A methionine on a helix near the end of the target chain lies against five side chains of the starting binder. The target is a bacterial RNase H type-1 domain-containing protein, and the minibinder has 88 residues. All structures here are computed rather than measured, as is every verdict on whether a mutation strengthens, weakens or maintains binding.

Target sequence: MKDELKYRILKTLAETLDFTKTTQLITEVSKKQIQAFLFNLAETFKAQKLVNIYTDGAARGNPGEAGIGFVIIAEDEKVIIKKGRYIGRATNNEAEYHAILSALKEAKTIGVREVKIFADSELIVKQIKGEYRIKSEGLKPLYKEAMALLKEFDRYDIIHIVREKNKEADRLANQAIDAMAGVVI

Starting binder sequence: MTYKLRVVITHNGKEVIITLILDERVNKLTFQLRDAEGKEYEQVEDLGERDGKRIYERNARKIMRAVKKFKRENPDATITVDLIYIDD

Co-folded model of the target and the binder:
Amino acid sequence: MKDELKYRILKTLAETLDFTKTTQLITEVSKKQIQAFLFNLAETFKAQKLVNIYTDGAARGNPGEAGIGFVIIAEDEKVIIKKGRYIGRATNNEAEYHAILSALKEAKTIGVREVKIFADSELIVKQIKGEYRIKSEGLKPLYKEAMALLKEFDRYDIIHIVREKNKEADRLANQAIDAMAGVVI
Amino acid sequence: MTYKLRVVITHNGKEVIITLILDERVNKLTFQLRDAEGKEYEQVEDLGERDGKRIYERNARKIMRAVKKFKRENPDATITVDLIYIDD
């Protein structure tokens, strides 16, 4: 939608205080298109700018039955979403990368501009920071996908944390493995 | 809170999607299935005053039992399982 049309919609609505009249006066687009424009415009004033993301990958063997977990938290510390995913068989490092990838895809869906990722794998954190070389052929495509997703945000950071500070992501990863590979009671 | 189980089974180039959702705020349970031919089915149950979390967990276990049986019979199938929690 061109800016001239956006201006006319907003001005007409402000002058009439009447959505039905506005849709009758603005004929270049449908009523549904005008409604969608107004809704999307309102969302730009409400959009989350930054989220904190805790990620963990777990594998029962290396390789073994594997899962990932993540928690996305708003700036005001409210949890937006928690997710565990069983991913089949993977190595520990593959699971760690898959956790980051899954969380970044979710952050994209939320529409945030900045992400701060907390992970308890020092190796993966240093690889994403460019401080360690990636030797594993299995990890190279995961790394490339992670970097491509990260570049789509206005800003990103990745921070190493101790395992004790990553308990909920760990719990979610293991819960997902247990749902598929364990006894679910 | 909203609890969601989503299972994706890929086998022989075809995809089956099973979704179970509990919306605790209104105590409604939703079951969704997209079969291998892409046909979609949905059932919504109003749980009333029943224990929604307990019913969700029981139904999730039934789904996972069936999924595990399918994986045993079809070891080459790819399965993803999502356990999702949205705080509302």

That methionine, Met180, meets the binder's first helix and fifth strand. The strand also pairs, backbone to backbone, with target Lys82, Gly84 and Tyr86. Each round alters the parent sequence, meaning the best design so far, and is compared with it.

## Round 1: Lys68 and Val81

Tyrosine in place of Lys68, together with lysine in place of Val81, is computed to be strongly unfavorable. Originally, both binder residues touch target Met180, while helix residue Lys68 hydrogen-bonds to the target's Gly182 backbone and strand residue Val81 pairs with its Tyr86. The variant cannot be placed reliably on the target, and neither mutation can be blamed alone.

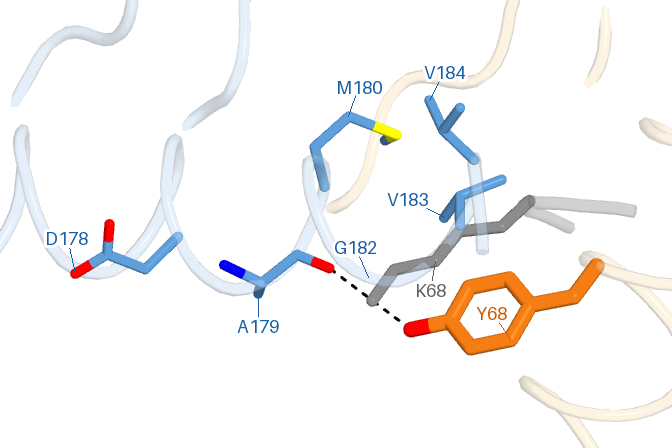
Tyrosine in place of binder Lys68 is shown near target Met180 and Gly182, with the old side chain gray, the new one orange and target residues blue. Throughout, dashed lines are the polar contacts of just the one model drawn; the text counts only contacts that most of the models share.

## Round 2: Lys68

Arginine in place of Lys68 is computed to be favorable. It trades lysine's hydrogen bond to target Gly182 for bonds to the backbone of target Ala179 and Ile185, and rests against Met180 and Gly182. Its branched guanidinium group probably bridges backbone oxygens better than a single amine. Binder Val81 loses touch with Met180, but Arg68 is carried forward.

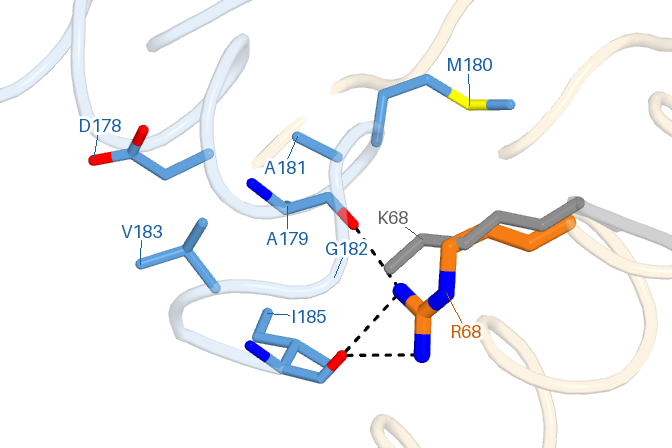
Arginine in place of binder Lys68 is shown with target Ala179, Met180, Gly182 and Ile185.

## Round 3: Val81

Glutamate in place of Val81 is computed to be highly unfavorable. Valine pairs with and leans on target Tyr86, whereas the variant has no dependable modelled arrangement. A plausible inference, consistent with round 1, is that this nonpolar spot tolerates charge poorly.

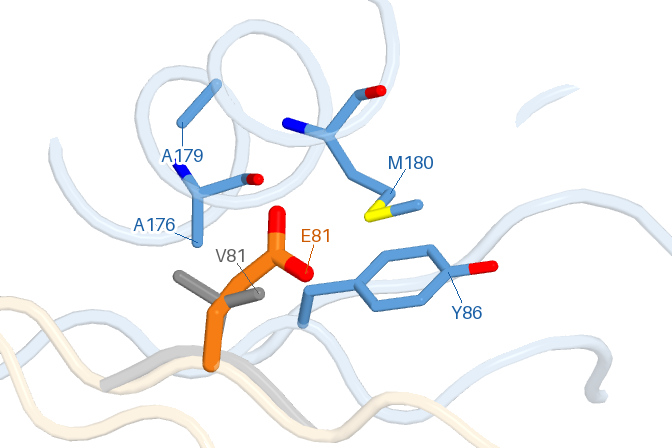
Glutamate in place of binder Val81 is overlaid on the earlier pose, near target Tyr86 and Met180.

## Round 4: Asp82

With tryptophan in place of Asp82, the computed effect is strongly unfavorable. From the binder's pairing strand, aspartate forms salt bridges to target Lys83 and Arg85. Tryptophan only lies against Arg85, and binder Val67 also parts from target Met180. A larger surface apparently cannot replace complementary charge.

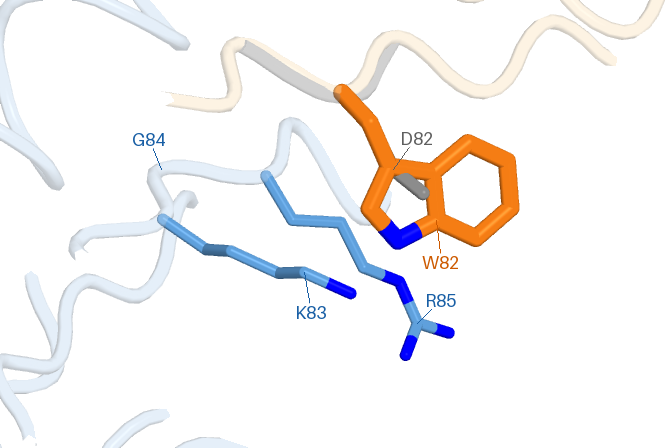
Tryptophan in place of binder Asp82 appears beside target Lys83 and Arg85.

## Round 5: Ile84

Tryptophan in place of Ile84 is computed to be very unfavorable. Both side chains touch target Ile81 and Lys83, so the contacts do not explain the result. One possibility is that isoleucine, branched at its beta carbon, better supports the binder's strand.

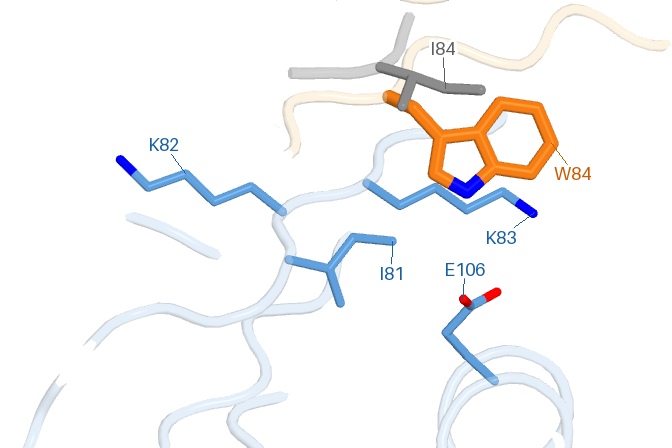
Tryptophan in place of binder Ile84 is drawn with target Ile81 and Lys83.

## Round 6: Thr80 and Leu83

Combining methionine in place of Thr80 with asparagine in place of Leu83 is computed to be unfavorable. On the binder's strand, threonine only grazes target Tyr86, while methionine reaches target Arg85. Asparagine keeps the backbone bond to target Gly84 but loses leucine's packing against Gln175 and Ile185. The binder also loses Val81's packing against target Tyr86 and Tyr85's hydrogen bond to Gln175. These losses may outweigh the gain, though the mutations' effects are not separated.

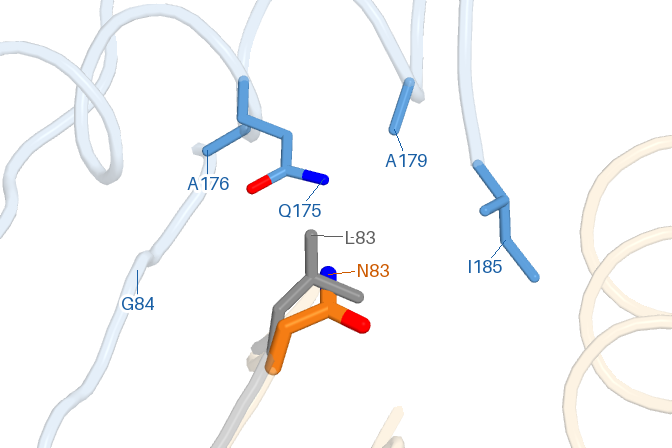
Asparagine in place of binder Leu83 is shown near target Gly84, Gln175 and Ile185.

## Round 7: Met64 and Lys71

Phenylalanine in place of Met64, paired with isoleucine in place of Lys71, is computed to be strongly unfavorable. Both original helix residues press against target Met180. Phenylalanine retains target Ile185 but exchanges Met180 for Ala179, isoleucine scarcely reaches Met180, and binder Ile79 loses it too. Together, the mutations seem to loosen the enclosure around the target's methionine, although binder Val81 regains contact with it.

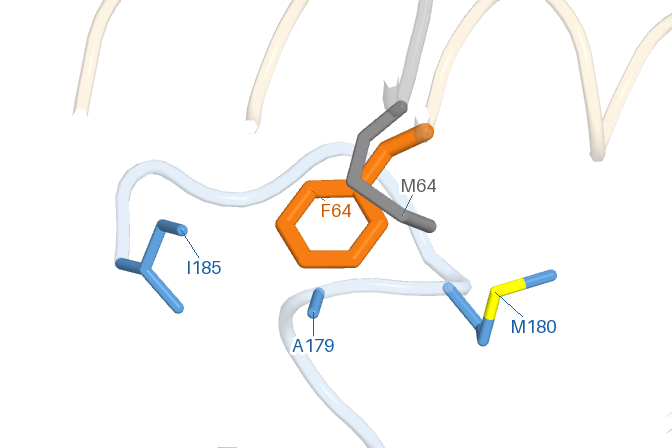
Phenylalanine in place of binder Met64 appears with target Ala179, Met180 and Ile185.

## Round 8: Val67 and Tyr85

For tryptophan in place of Val67 plus isoleucine in place of Tyr85, the computed outcome is very unfavorable. On the binder's helix, positions 67 and 71 lose target Met180. On its strand, isoleucine preserves backbone pairing with target Lys82 but gives up tyrosine's packing against Lys82 and Leu172 and its hydrogen bond to Gln175. Either mutation could account for the decline.

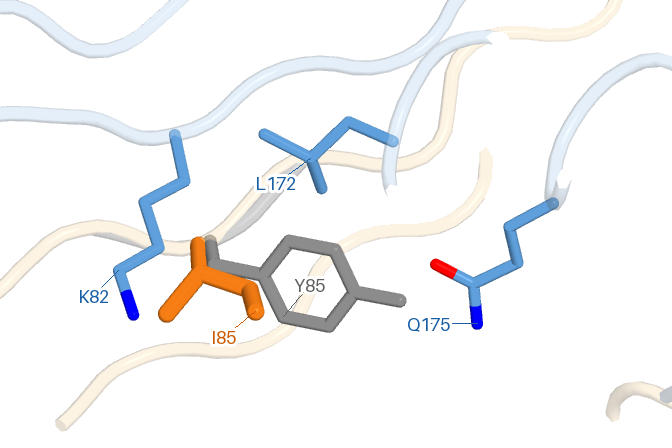
Isoleucine in place of binder Tyr85 is drawn beside target Lys82, Leu172 and Gln175.

## Round 9: Val67

On its own, tryptophan in place of Val67 is computed to be strongly unfavorable. Valine touches target Met180, but the larger ring finds no lasting partner on the target, and binder Val81 stops packing against target Tyr86. The space probably suits a compact side chain. Since this mutation is so costly alone, round 8 says little about isoleucine at binder position 85.

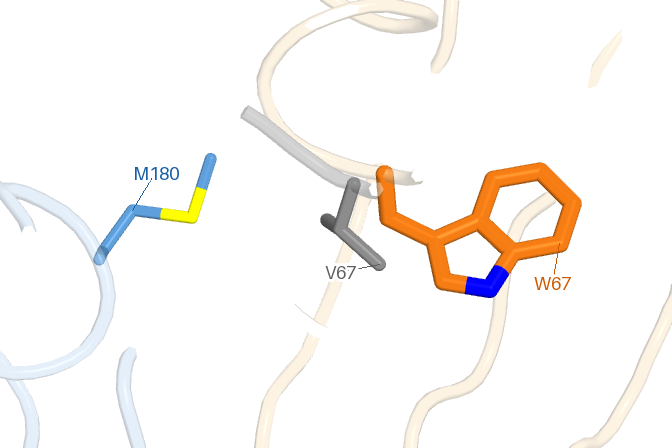
Tryptophan in place of binder Val67 is shown with target Met180.

## Round 10: Leu83

Threonine in place of Leu83 is computed to be highly unfavorable. The backbone bond to target Gly84 survives, but packing against target Gln175 and Ile185 disappears, and binder Met64 and Val67 lose Met180. Like asparagine, threonine seems too short and polar to join the binder's strand to the target's helix.

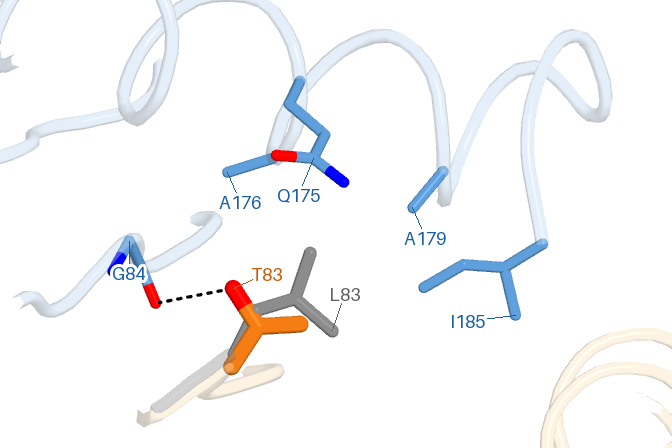
Threonine in place of binder Leu83 appears near target Gly84, Gln175 and Ile185.

## Round 11: Met64 and Arg68

Together, leucine in place of Met64 and tyrosine in place of Arg68 are computed to be unfavorable. Leucine touches target Ala179 instead of Met180 and Ile185. Tyrosine lies along target Met180, Ala181 and Gly182 without arginine's hydrogen bonds. A new salt bridge from binder Lys71 to target Glu65 apparently fails to compensate, and each mutation's share remains unresolved.

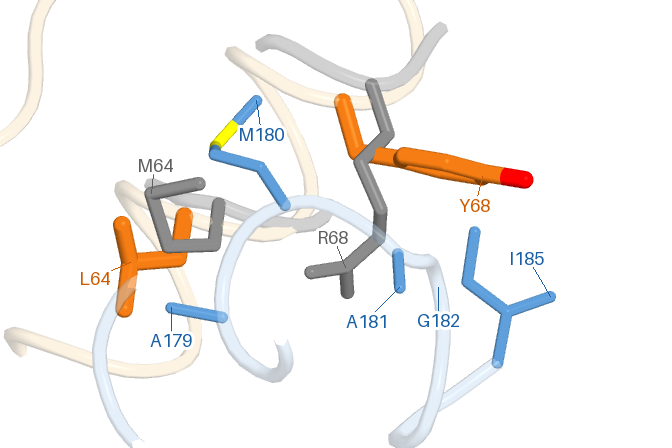
Tyrosine in place of binder Arg68 and leucine in place of Met64 are shown with target Ala179, Met180 and Gly182.

## Round 12: Tyr85

Tryptophan in place of Tyr85 is computed to be roughly neutral, leaving the parent sequence unchanged. It preserves backbone pairing with target Lys82 and packing against Lys82 and Leu172, and it touches target Gln175 where tyrosine makes a hydrogen bond. This suggests that an aromatic surface matters more here than the hydroxyl.

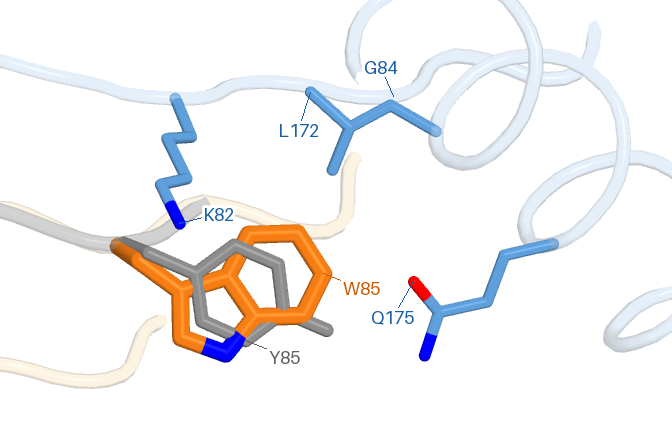
Tryptophan in place of binder Tyr85 is drawn with target Lys82, Leu172 and Gln175.

## Round 13: Met64

The computed effect of serine in place of Met64 is strongly unfavorable. Serine gains a hydrogen bond to the backbone of target Ala179 but gives up packing against Met180 and Ile185. Every replacement at this helix position loses target Met180, suggesting that methionine's long, flexible, nonpolar chain fits particularly well.

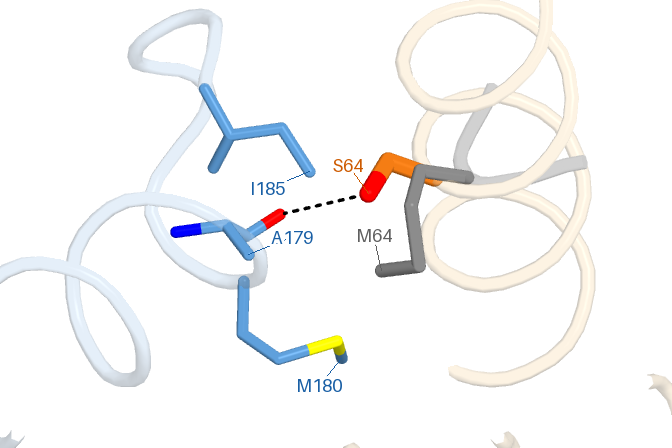
Serine in place of binder Met64 appears beside target Ala179, Met180 and Ile185.

## Round 14: Asp82

Leucine in place of Asp82 is computed to be very unfavorable. Leucine cannot form aspartate's salt bridges to target Lys83 and Arg85, and no trustworthy model of the complex emerges. As with tryptophan, the likely cost is the missing negative charge.

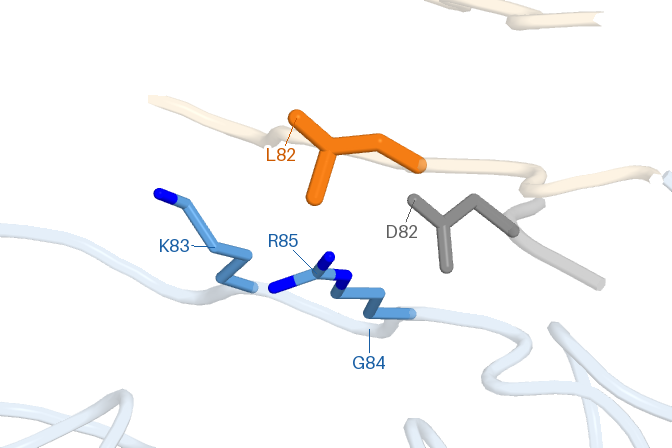
Leucine in place of binder Asp82 is shown near target Lys83 and Arg85.

## Round 15: Lys28 and Thr80

Leucine in place of Lys28, along with isoleucine in place of Thr80, is computed to be favorable. On the binder's third strand, lysine has no persistent target contact, whereas leucine meets Lys32 and Gln33 on a target helix. Isoleucine replaces threonine's glancing contact with target Tyr86 by packing against target Arg85 and Ile87.

Nearby, binder Arg25 now touches target Phe39 and hydrogen-bonds to Asn40, while the backbone of binder Val26 bonds to target Lys32. The broader interface plausibly explains the gain, which belongs to the pair. Both mutations enter the parent sequence.

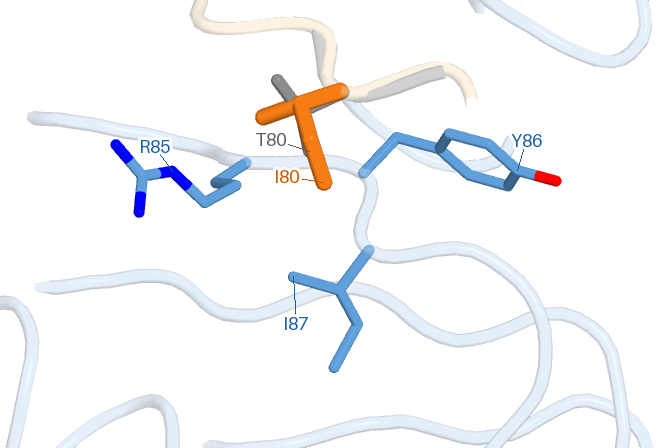
Isoleucine in place of binder Thr80 is shown with target Arg85, Tyr86 and Ile87, the old binder overlaid on the new pose.

## Round 16: Asp87

Lysine in place of Asp87 is computed to make little difference and is not retained. Near the end of the binder's pairing strand, either residue bonds through its backbone to target Ile80. Lysine adds contact with target Val79, while binder Ile80 loses target Ile87. The sign of the charge seems unimportant here.

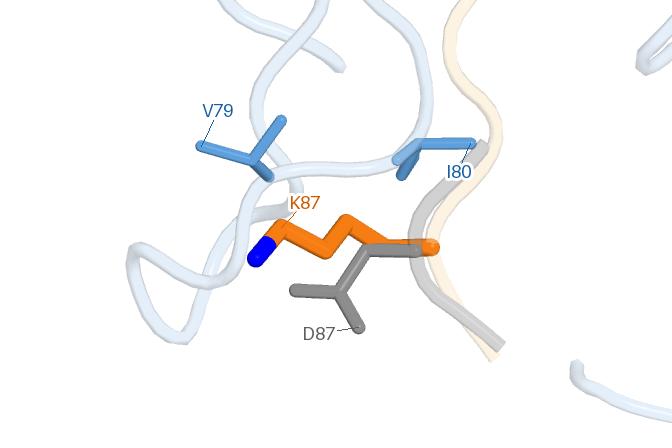
Lysine in place of binder Asp87 appears with target Val79 and Ile80.

## Round 17: Asp87

Tyrosine in place of Asp87 is computed to be favorable. It keeps the backbone bond to target Ile80, adds packing against target Val79, Ile80 and Lys82, and hydrogen-bonds to that lysine. A broad ring with a polar tip probably suits this mixture of hydrocarbon and polar groups. Tyr87 joins the parent sequence.

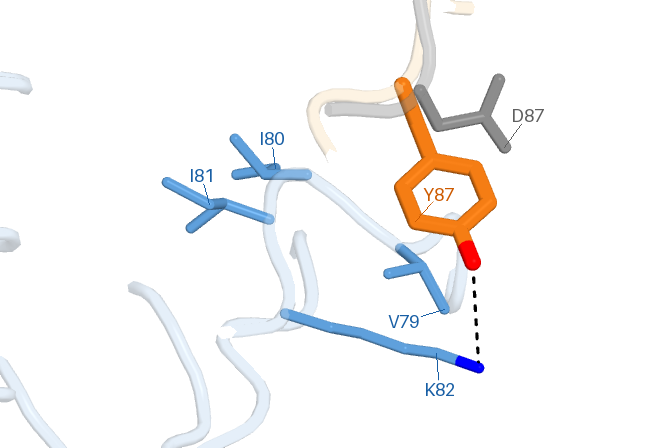
Tyrosine in place of binder Asp87 is drawn beside target Val79, Ile80 and Lys82.

## Round 18: Tyr87

With arginine in place of Tyr87, the computed outcome is unfavorable, so tyrosine stays. Only the backbone bond to target Ile80 remains. Losing the ring's packing and the hydrogen bond to target Lys82 is the likely cause.

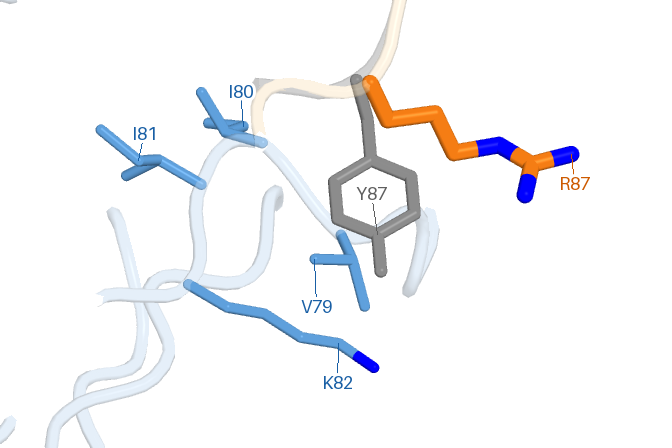
Arginine in place of binder Tyr87 is shown with target Val79, Ile80 and Lys82.

## The design and its interface

The best design overall comes from round 17, with leucine in place of Lys28, arginine in place of Lys68, isoleucine in place of Thr80 and tyrosine in place of Asp87. Relative to the start, this combination is computed to be strongly favorable, and its interface is predicted with confidence.

Final binder sequence: MTYKLRVVITHNGKEVIITLILDERVNLLTFQLRDAEGKEYEQVEDLGERDGKRIYERNARKIMRAVRKFKRENPDATIIVDLIYIYD

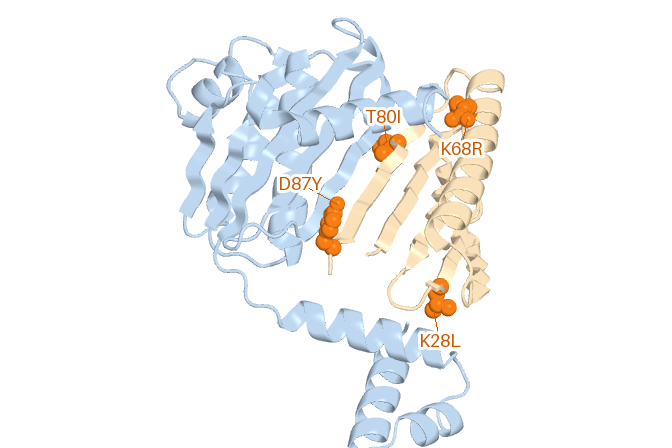
The whole final complex shows the target in pale blue and the binder in pale orange, with side chains that differ from the start as orange spheres.

The predictions favor a binder strand that pairs with the target's backbone from Ile80 to Tyr86 and carries side chains matched to each neighbor. On the binder, that means nonpolar valine at 81, a negative charge at 82, leucine's reach at 83, isoleucine at 84, an aromatic ring at 85 and tyrosine at 87. Leucine at 28 and isoleucine at 80 are favored as a pair.

Around target Met180, the predictions favor a binder helix with flexible methionine at 64, compact valine at 67 and arginine at 68 to bond with the target's backbone. They argue against charge at binder position 81, nonpolar replacements at 82, short polar side chains at 64 or 83, and the bulk of tryptophan at 67 or 84.